An arginine on an exposed strand marks the centre of the site considered here, on an RNA-binding S4 domain-containing protein from Alphaproteobacteria. The binder is an antibody Fv, numbered sequentially along each chain rather than by an antibody convention. No design has been made or assayed, so all structures and binding effects are predictions.

Target: MPETPTEGLRLDKWLWRARFFKTRGLAAKTAEKGFRLNGERSRKTHALVRPGDVLTFRQGAEVRVVRVRALGTRRGPAPEAATLFEDLDPPTAGAGR

Starting design: VH: EVQLVESGGGLIQPGGSLRLSCAASGFSFSVKEMSWVRQAPGKGLEWVSVINSFGRTYYADSVKGRFTISRDNSKNTLYLQMSSLRAEDTAVYYCARDELIGFDYWGQGTMVTVSS VL: DIQMTQSPFTLSASVGDRVTITCRASQSIIDDLNWYQQKPGKAPKLLIYAADILQSGVPSRFSGSESGTDFTLTISSLQPEDFATYYCQQDRTYPLTFGQGTKVEIK

Predicted starting complex, target first:
Amino acid sequence: MPETPTEGLRLDKWLWRARFFKTRGLAAKTAEKGFRLNGERSRKTHALVRPGDVLTFRQGAEVRVVRVRALGTRRGPAPEAATLFEDLDPPTAGAGR
Amino acid sequence: EVQLVESGGGLIQPGGSLRLSCAASGFSFSVKEMSWVRQAPGKGLEWVSVINSFGRTYYADSVKGRFTISRDNSKNTLYLQMSSLRAEDTAVYYCARDELIGFDYWGQGTMVTVSS
Amino acid sequence: DIQMTQSPFTLSASVGDRVTITCRASQSIIDDLNWYQQKPGKAPKLLIYAADILQSGVPSRFSGSESGTDFTLTISSLQPEDFATYYCQQDRTYPLTFGQGTKVEIK
């Protein structure tokens, strides 16, 4: 039976492609401090993410909740990166208040 | 703004049942983890239960099998169904929001007294 | 389960004092340690998360630090509004657990 493993991407690489972090190293360091994948706590920066997965992670002082829409092929410009996810809890002025 | 308001507390006899509610407003309830935390009079804080945004639940050993946490995202409401209540369940029950950064918002609490 | 042991249980101090409260985890929790302040009749208030990050709106006289499984909350110069009970709490694994609390009282 073929496994579609394939269509997973390392968490740190995906976060970088989606432009949540400027470098892949910063994404990895942030993930090592803890995140949630489909509601479950993890610190594995090499965890694979797939379309449909829900991620909860820290971005600076904010906590982001996003659904993965696509893995992408590169770190493109901001409009392209925005197509890779759906923001389930978008930040606003005074976010986290 | 973010508000959490508990209700449903009261006096109940041992062995009885009670349902607590927590009405949430001012945030995207459906994507947040929610917990119940209790505090017996004059005592410290005890985590009771959590429900995540996917509906998965966890419980403190002291309440497993007797308490059930649930949520209704259409009503922005968290629930705690308590059964087989004991004197040691007497406490103020807080609902609290948690999304990776500790319990950042708490309700005012509702008092449950279990006494003959 | 991870036990959180706070010390001291009660602390008497004067305004202006440097106050240190410690919390020890029974096993490694990395930096998954939160600190709360609670005043009588009120809900707890989050002060510090991830061992050393101040919650928004918390005065800079509060700080957190860690060494191994030992965690410290420090109030650099105690103010009248800081007389309260303080709790540490780990959020690394379920069940989530709190320390027993440290009551800071007027000397």

In the starting model, the central arginine, target R36, forms salt bridges with heavy-chain E33 and D98. Heavy-chain L100 rests against it and against target F35, T56, F57 and V63, all strand residues. Light-chain CDR-L1 meets the target loop residue R43, while heavy-chain CDR-H1 reaches target D89 in another loop. Each step is compared with the parent sequence, the best design up to that point.

## Step 1: heavy-chain E99D

The predicted effect of heavy-chain E99D on binding is neutral. This CDR-H3 residue packs against target V63 as either glutamate or the shorter aspartate, and keeps its negative charge. Heavy-chain E33 picks up a salt bridge to target R41, with no evident benefit. The mutation is not retained.

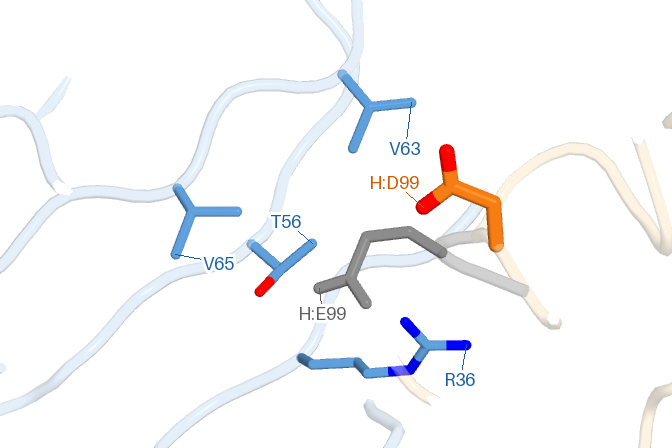
Heavy-chain E99D is shown with target R36, T56, V63 and V65, with the old side chain gray, the new one orange and target residues blue, as in all close-ups. In every panel, a dashed line is a polar contact in that particular model; some don't hold up in repeat predictions, and the text doesn't count them.

## Step 2: light-chain R92K

Against the parent sequence, the light-chain R92K variant ties on predicted affinity. The original CDR-L3 arginine lies close to target R43, a like charge, whereas the lysine makes no lasting contact with the target. Removing that close approach brings no clear gain here, and the parent sequence stands.

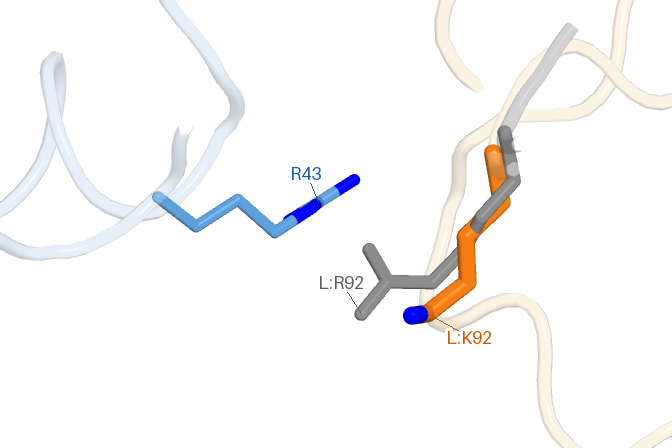
Light-chain R92K is shown beside target R43.

## Step 3: light-chain R92Y

With light-chain R92Y, the binder is expected to bind the target much as before. Tyrosine removes the positive charge near target R43 altogether, but its ring finds no stable partner on the target. Any repulsion at this position therefore seems to cost the starting design little. The mutation is set aside.

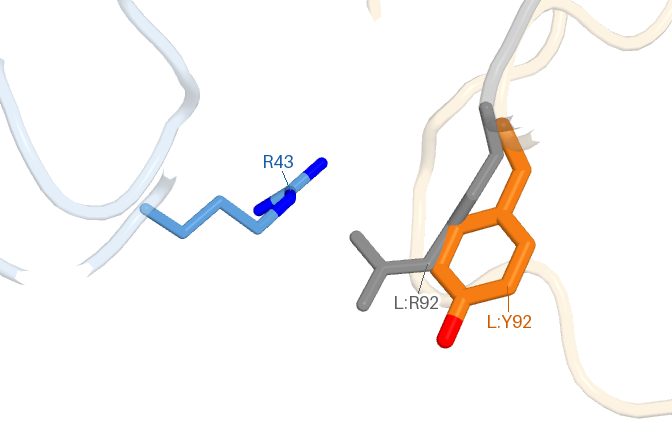
Light-chain R92Y is shown beside target R43.

## Step 4: heavy-chain K32Y + light-chain I30D + light-chain R92Y

The predicted effect of heavy-chain K32Y + light-chain I30D + light-chain R92Y is strongly negative. The variant cannot be placed on the target with confidence, so its contacts are unknown. In the parent sequence, heavy-chain K32 of CDR-H1 forms a salt bridge with target D89, which tyrosine cannot reproduce. Light-chain I30 of CDR-L1 offers target R43 a nonpolar surface, which aspartate largely lacks. Because light-chain R92Y alone is neutral, suspicion falls on the other mutations, but their effects cannot be separated. None is kept.

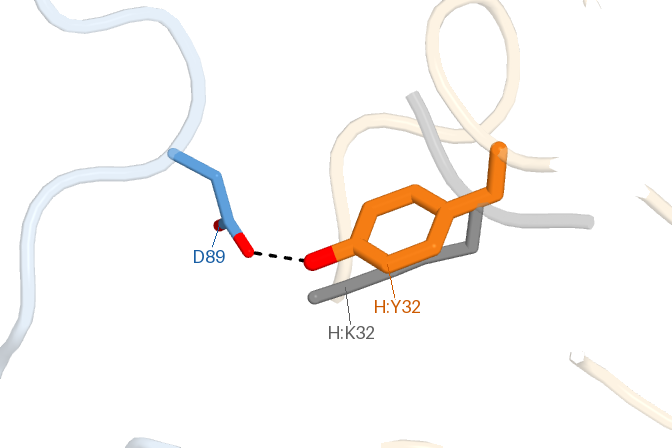
Heavy-chain K32Y is shown with target D89.

## Step 5: heavy-chain S28T + heavy-chain I101F + light-chain D91K

Against the parent sequence, heavy-chain S28T + heavy-chain I101F + light-chain D91K wins on predicted affinity. In CDR-H1, threonine preserves the serine's hydrogen bond to target D89. In CDR-H3, the isoleucine packs on target V63, while the phenylalanine lies instead against target K33, in a helix, and R58, in a strand. An aromatic ring suits such residues, whose long aliphatic stems and cationic tips can both rest against it.

In CDR-L3, light-chain K91 keeps the backbone hydrogen bond to target R41 but brings a positive charge near target R36 and R41, which would ordinarily be unfavorable. This step cannot apportion the gain among the mutations, and all three enter the parent sequence.

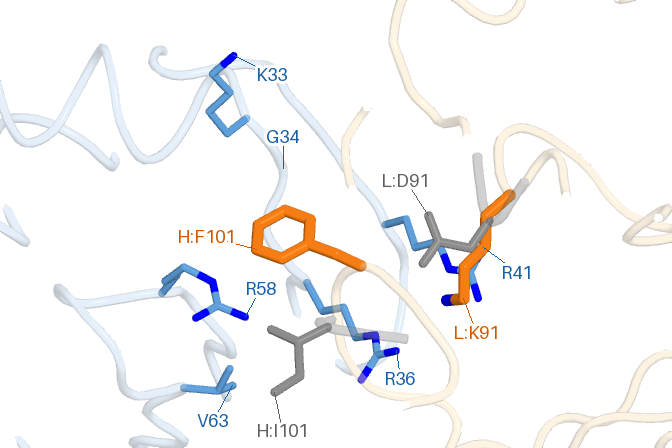
Heavy-chain I101F + light-chain D91K are shown with target K33, G34, R36, R41, R58 and V63.

## Step 6: light-chain Y49R

With light-chain Y49R, the model suggests that the binder may well bind the target less avidly. In the parent sequence, this framework tyrosine both packs against target R58 and hydrogen-bonds to it. Arginine replaces those interactions with a close approach of like charges, and heavy-chain F101 also loses contact with target K33. Lost packing and added repulsion probably both contribute. The tyrosine stays.

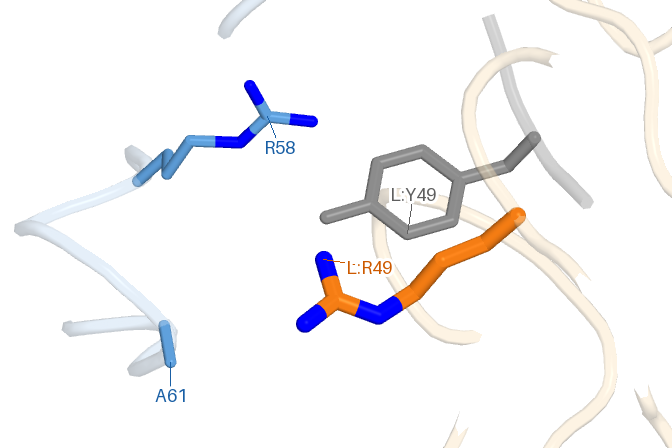
Light-chain Y49R is shown with target R58 and A61.

## Step 7: light-chain R92K

The predicted effect of light-chain R92K on the current parent sequence is positive. As in step 2, an arginine close to target R43 gives way to a lysine with no persistent target contact. Relief of repulsion may matter more now that the neighboring light-chain K91 is also positive, but the contacts alone do not explain why the two steps differ. The mutation is carried forward.

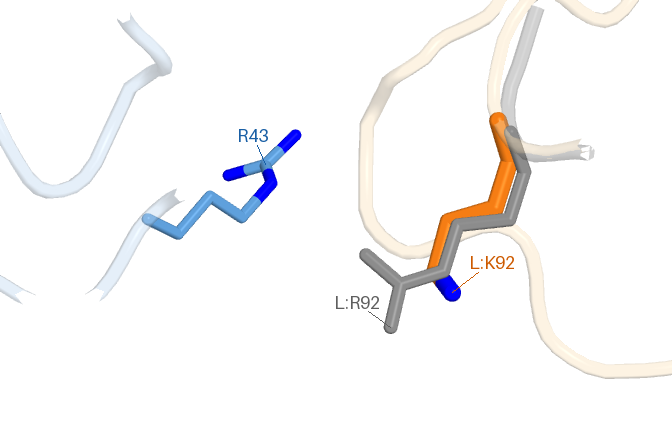
Light-chain R92K is shown next to target R43.

## Step 8: heavy-chain E99K

Against the parent sequence, the heavy-chain E99K variant wins on computed affinity. By this stage the glutamate forms a salt bridge with target R36, hydrogen-bonds to it through the backbone and packs on target V63. Lysine gives up the salt bridge but keeps the other interactions. Nearby, heavy-chain L100 gains packing against target T56 and V63, and light-chain I53 against target R58.

The improvement may come from this closer fit rather than from the charge itself. Together with step 1, it suggests that heavy-chain position 99 does not need to be acidic. The mutation joins the parent sequence.

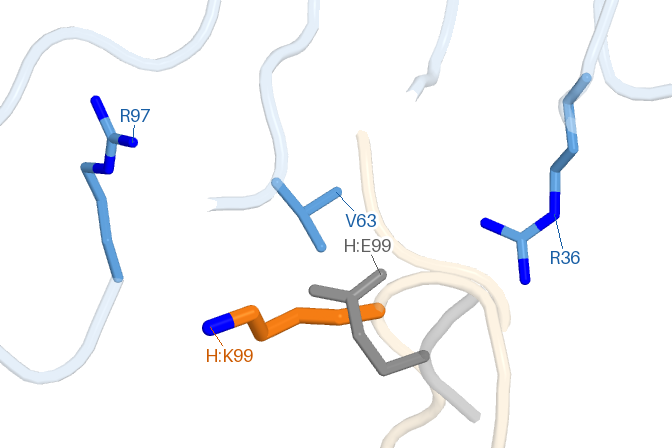
Heavy-chain E99K is shown with target R36, V63 and R97.

## Step 9: heavy-chain E33Q + light-chain I30L + light-chain D31N

With heavy-chain E33Q + light-chain I30L + light-chain D31N, the binder is predicted to hold the target about as well as before. Heavy-chain Q33, in CDR-H1, still packs on target R36 but loses the salt bridge. Light-chain L30 lies against target R43, as the isoleucine does. Light-chain N31 exchanges salt bridges with target K33 and R43 for a hydrogen bond to the latter. The backbone of heavy-chain L100 also gains a hydrogen bond to target R36.

These charges appear dispensable when replaced by amides of similar shape, although opposing effects could be cancelling. The parent sequence is unchanged.

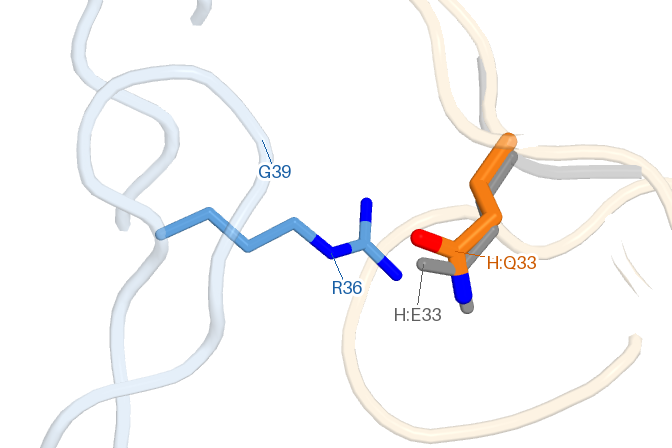
Heavy-chain E33Q is shown with target R36 and G39.

## Step 10: heavy-chain D98S

The predicted effect of heavy-chain D98S on binding is negative. The CDR-H3 aspartate holds target R36 through both a salt bridge and a backbone hydrogen bond, whereas serine offers only neutral hydrogen bonding. Heavy-chain L100 gains a backbone hydrogen bond to the same arginine, but heavy-chain F54 loses its packing on target G39, and heavy-chain F101 on target K33. The aspartate may thus help to seat the surrounding loops as well as pair with the charge. It is retained.

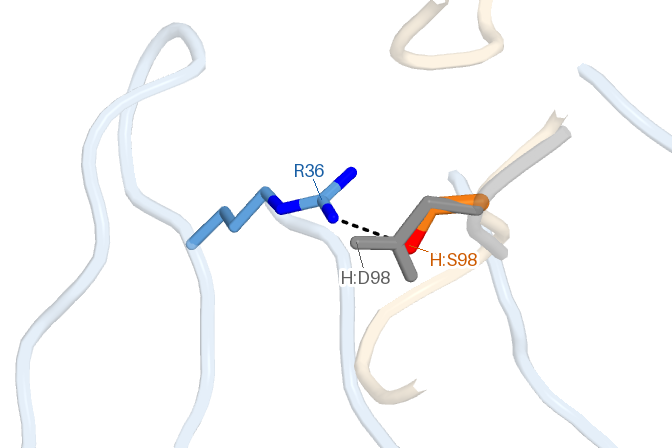
Heavy-chain D98S is shown with target R36.

## Step 11: heavy-chain D98Q

Against the parent sequence, the heavy-chain D98Q variant loses heavily on predicted affinity. Glutamine is uncharged and longer than aspartate, and it only grazes target R36. Both replacements at this position remove the salt bridge, and the one that also fails to hydrogen-bond fares worse. A short acidic side chain seems best matched to the arginine, and the aspartate again stays.

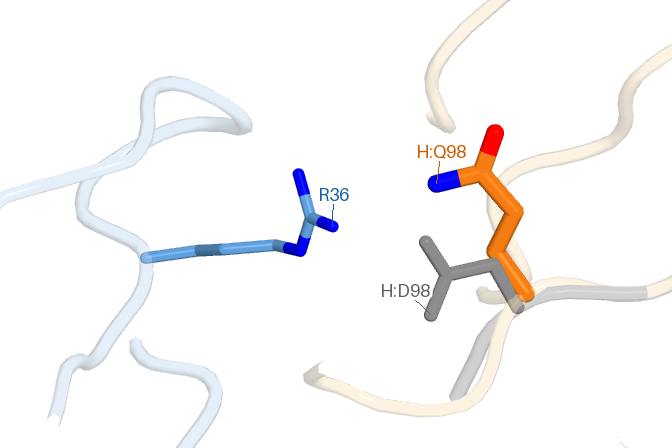
Heavy-chain D98Q is shown with target R36.

## Step 12: heavy-chain L100W

With heavy-chain L100W, the binder is expected to bind the target far less avidly. The leucine sits at the heart of the interface, against target F35, R36, T56, F57 and V63. The tryptophan variant yields no reliable model of the complex, so its contacts cannot be described. A plausible inference is that the indole ring is too bulky for a space that leucine already fills. The mutation is discarded.

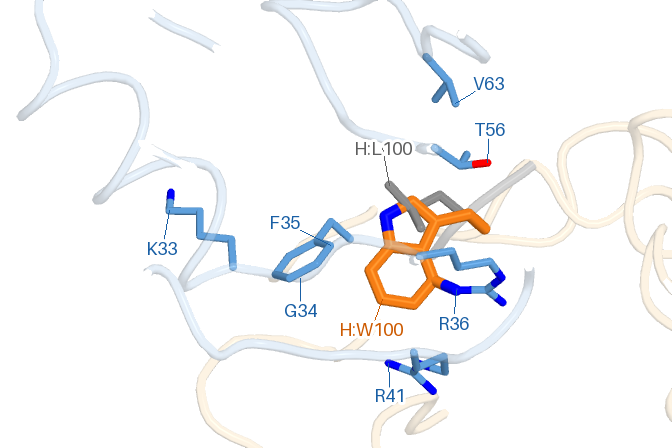
Heavy-chain L100W is shown with target K33, G34, F35, R36, R41, T56 and V63.

## Step 13: light-chain D32G

The modelled effect of light-chain D32G on binding is negative. The CDR-L1 aspartate forms a salt bridge with target R43, which glycine, lacking a side chain, scarcely reaches. The loss of this pairing is the likeliest cause, though added loop flexibility may contribute. The aspartate is kept.

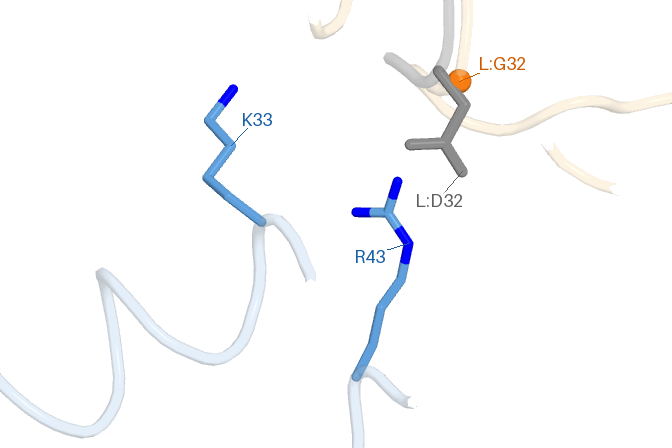
Light-chain D32G is shown with target K33 and R43.

## Step 14: heavy-chain L100E + heavy-chain F101L + light-chain I53E

Against the parent sequence, heavy-chain L100E + heavy-chain F101L + light-chain I53E loses by a wide margin on predicted affinity. Heavy-chain E100 forms a salt bridge with target R36 and still packs on it and on target T56 and V63, but no longer reaches target F35 or F57. Heavy-chain L101 keeps contact with target R58 and trades target K33 for V63. In CDR-L2, light-chain E53 replaces packing on target R58 with a salt bridge.

Established contacts also disappear: the heavy-chain D98 salt bridge and E33 packing with target R36, and the heavy-chain T28 hydrogen bond to target D89. A carboxylate on a largely nonpolar patch may be costly, but no single mutation can be blamed. The new salt bridges do not make up for the losses, and all three mutations are dropped.

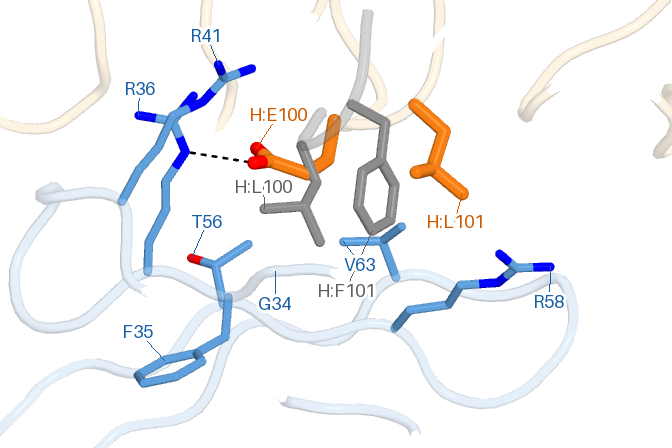
Heavy-chain L100E + F101L are shown with target G34, F35, R36, R41, T56, R58 and V63.

## Step 15: heavy-chain F101G

With heavy-chain F101G, predictions indicate that the binder may well bind the target much less avidly. The ring that packs on target K33 and R58 is gone, and glycine makes no sustained contact. Contacts around target R58 rearrange: heavy-chain L100 gains a backbone hydrogen bond and light-chain Y49 gains packing, while light-chain I53 loses its contact. These adjustments apparently cannot replace the aromatic surface, and glycine may also loosen CDR-H3. The phenylalanine remains.

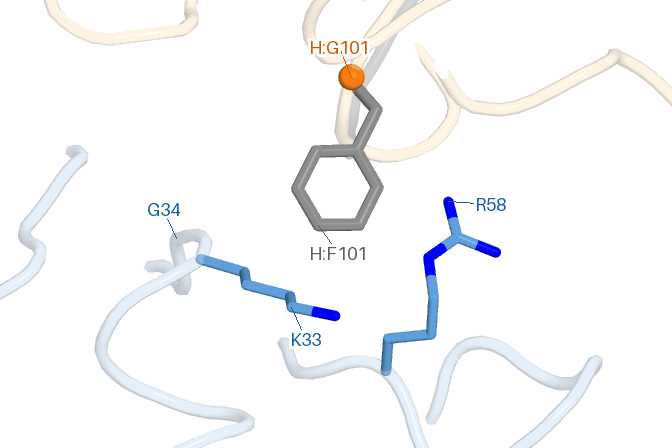
Heavy-chain F101G is shown with target K33, G34 and R58.

## Step 16: light-chain K91D

The predicted effect of light-chain K91D, which restores the starting residue, is negative. Aspartate forms a salt bridge with target R41, where lysine sits close to the like charges of target R36 and R41, so simple electrostatics would favor the reversion. However, heavy-chain K99 loses its backbone hydrogen bond to target R36. The lysine may indirectly support the placement of CDR-H3, although the contacts explain this result only in part. The lysine is kept.

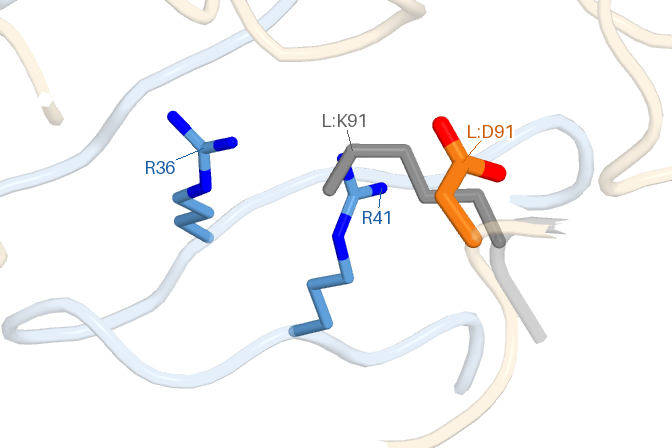
Light-chain K91D is shown with target R36 and R41.

## Final design

The best design is the one reached in step 8, carrying heavy-chain S28T + E99K + I101F and light-chain D91K + R92K. It is predicted to bind far better than the starting design, and its interface is modelled with confidence.

Final design: VH: EVQLVESGGGLIQPGGSLRLSCAASGFTFSVKEMSWVRQAPGKGLEWVSVINSFGRTYYADSVKGRFTISRDNSKNTLYLQMSSLRAEDTAVYYCARDKLFGFDYWGQGTMVTVSS VL: DIQMTQSPFTLSASVGDRVTITCRASQSIIDDLNWYQQKPGKAPKLLIYAADILQSGVPSRFSGSESGTDFTLTISSLQPEDFATYYCQQKKTYPLTFGQGTKVEIK

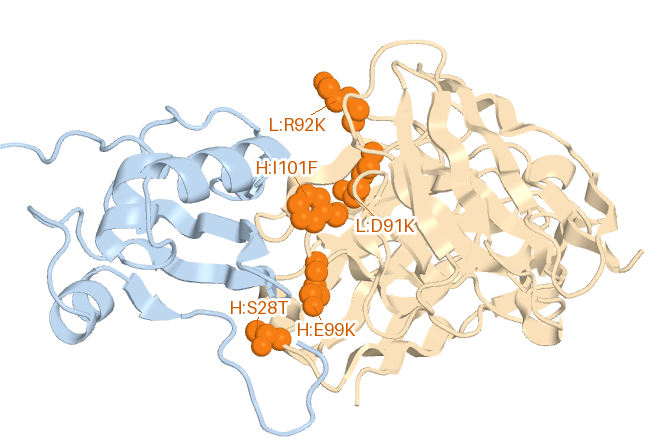
The whole final complex is shown with the target pale blue, the binder pale orange and the side chains that differ from the start as orange spheres.

## What the target wants from a binder

The predictions favor an interface built on CDR-H3. They call for a short acid at heavy-chain 98 to hold target R36, a leucine-sized nonpolar residue at heavy-chain 100 to cover the strand surface, and an aromatic ring at heavy-chain 101 against target K33 and R58. On the light chain, they favor tyrosine at 49 beside target R58 and aspartate at 32 opposite target R43. Heavy-chain T28 and K32 against target D89, F54 against target N38, G39 and V54, and R56 against target E40 complete the modelled interface, though none is tested alone.

Although the site is rich in arginine, the predictions do not simply reward acidity. Lysine is preferred to the starting acids at heavy-chain 99 and light-chain 91 and, in that light-chain setting, to arginine at light-chain 92. Amides are tolerated together at heavy-chain 33 and light-chain 31. The changes to avoid, by these predictions, are neutralizing heavy-chain D98, enlarging heavy-chain L100 to tryptophan, reducing heavy-chain F101 or light-chain D32 to glycine, placing arginine at light-chain 49, and exchanging the packing around target R36 and R58 wholesale for salt bridges.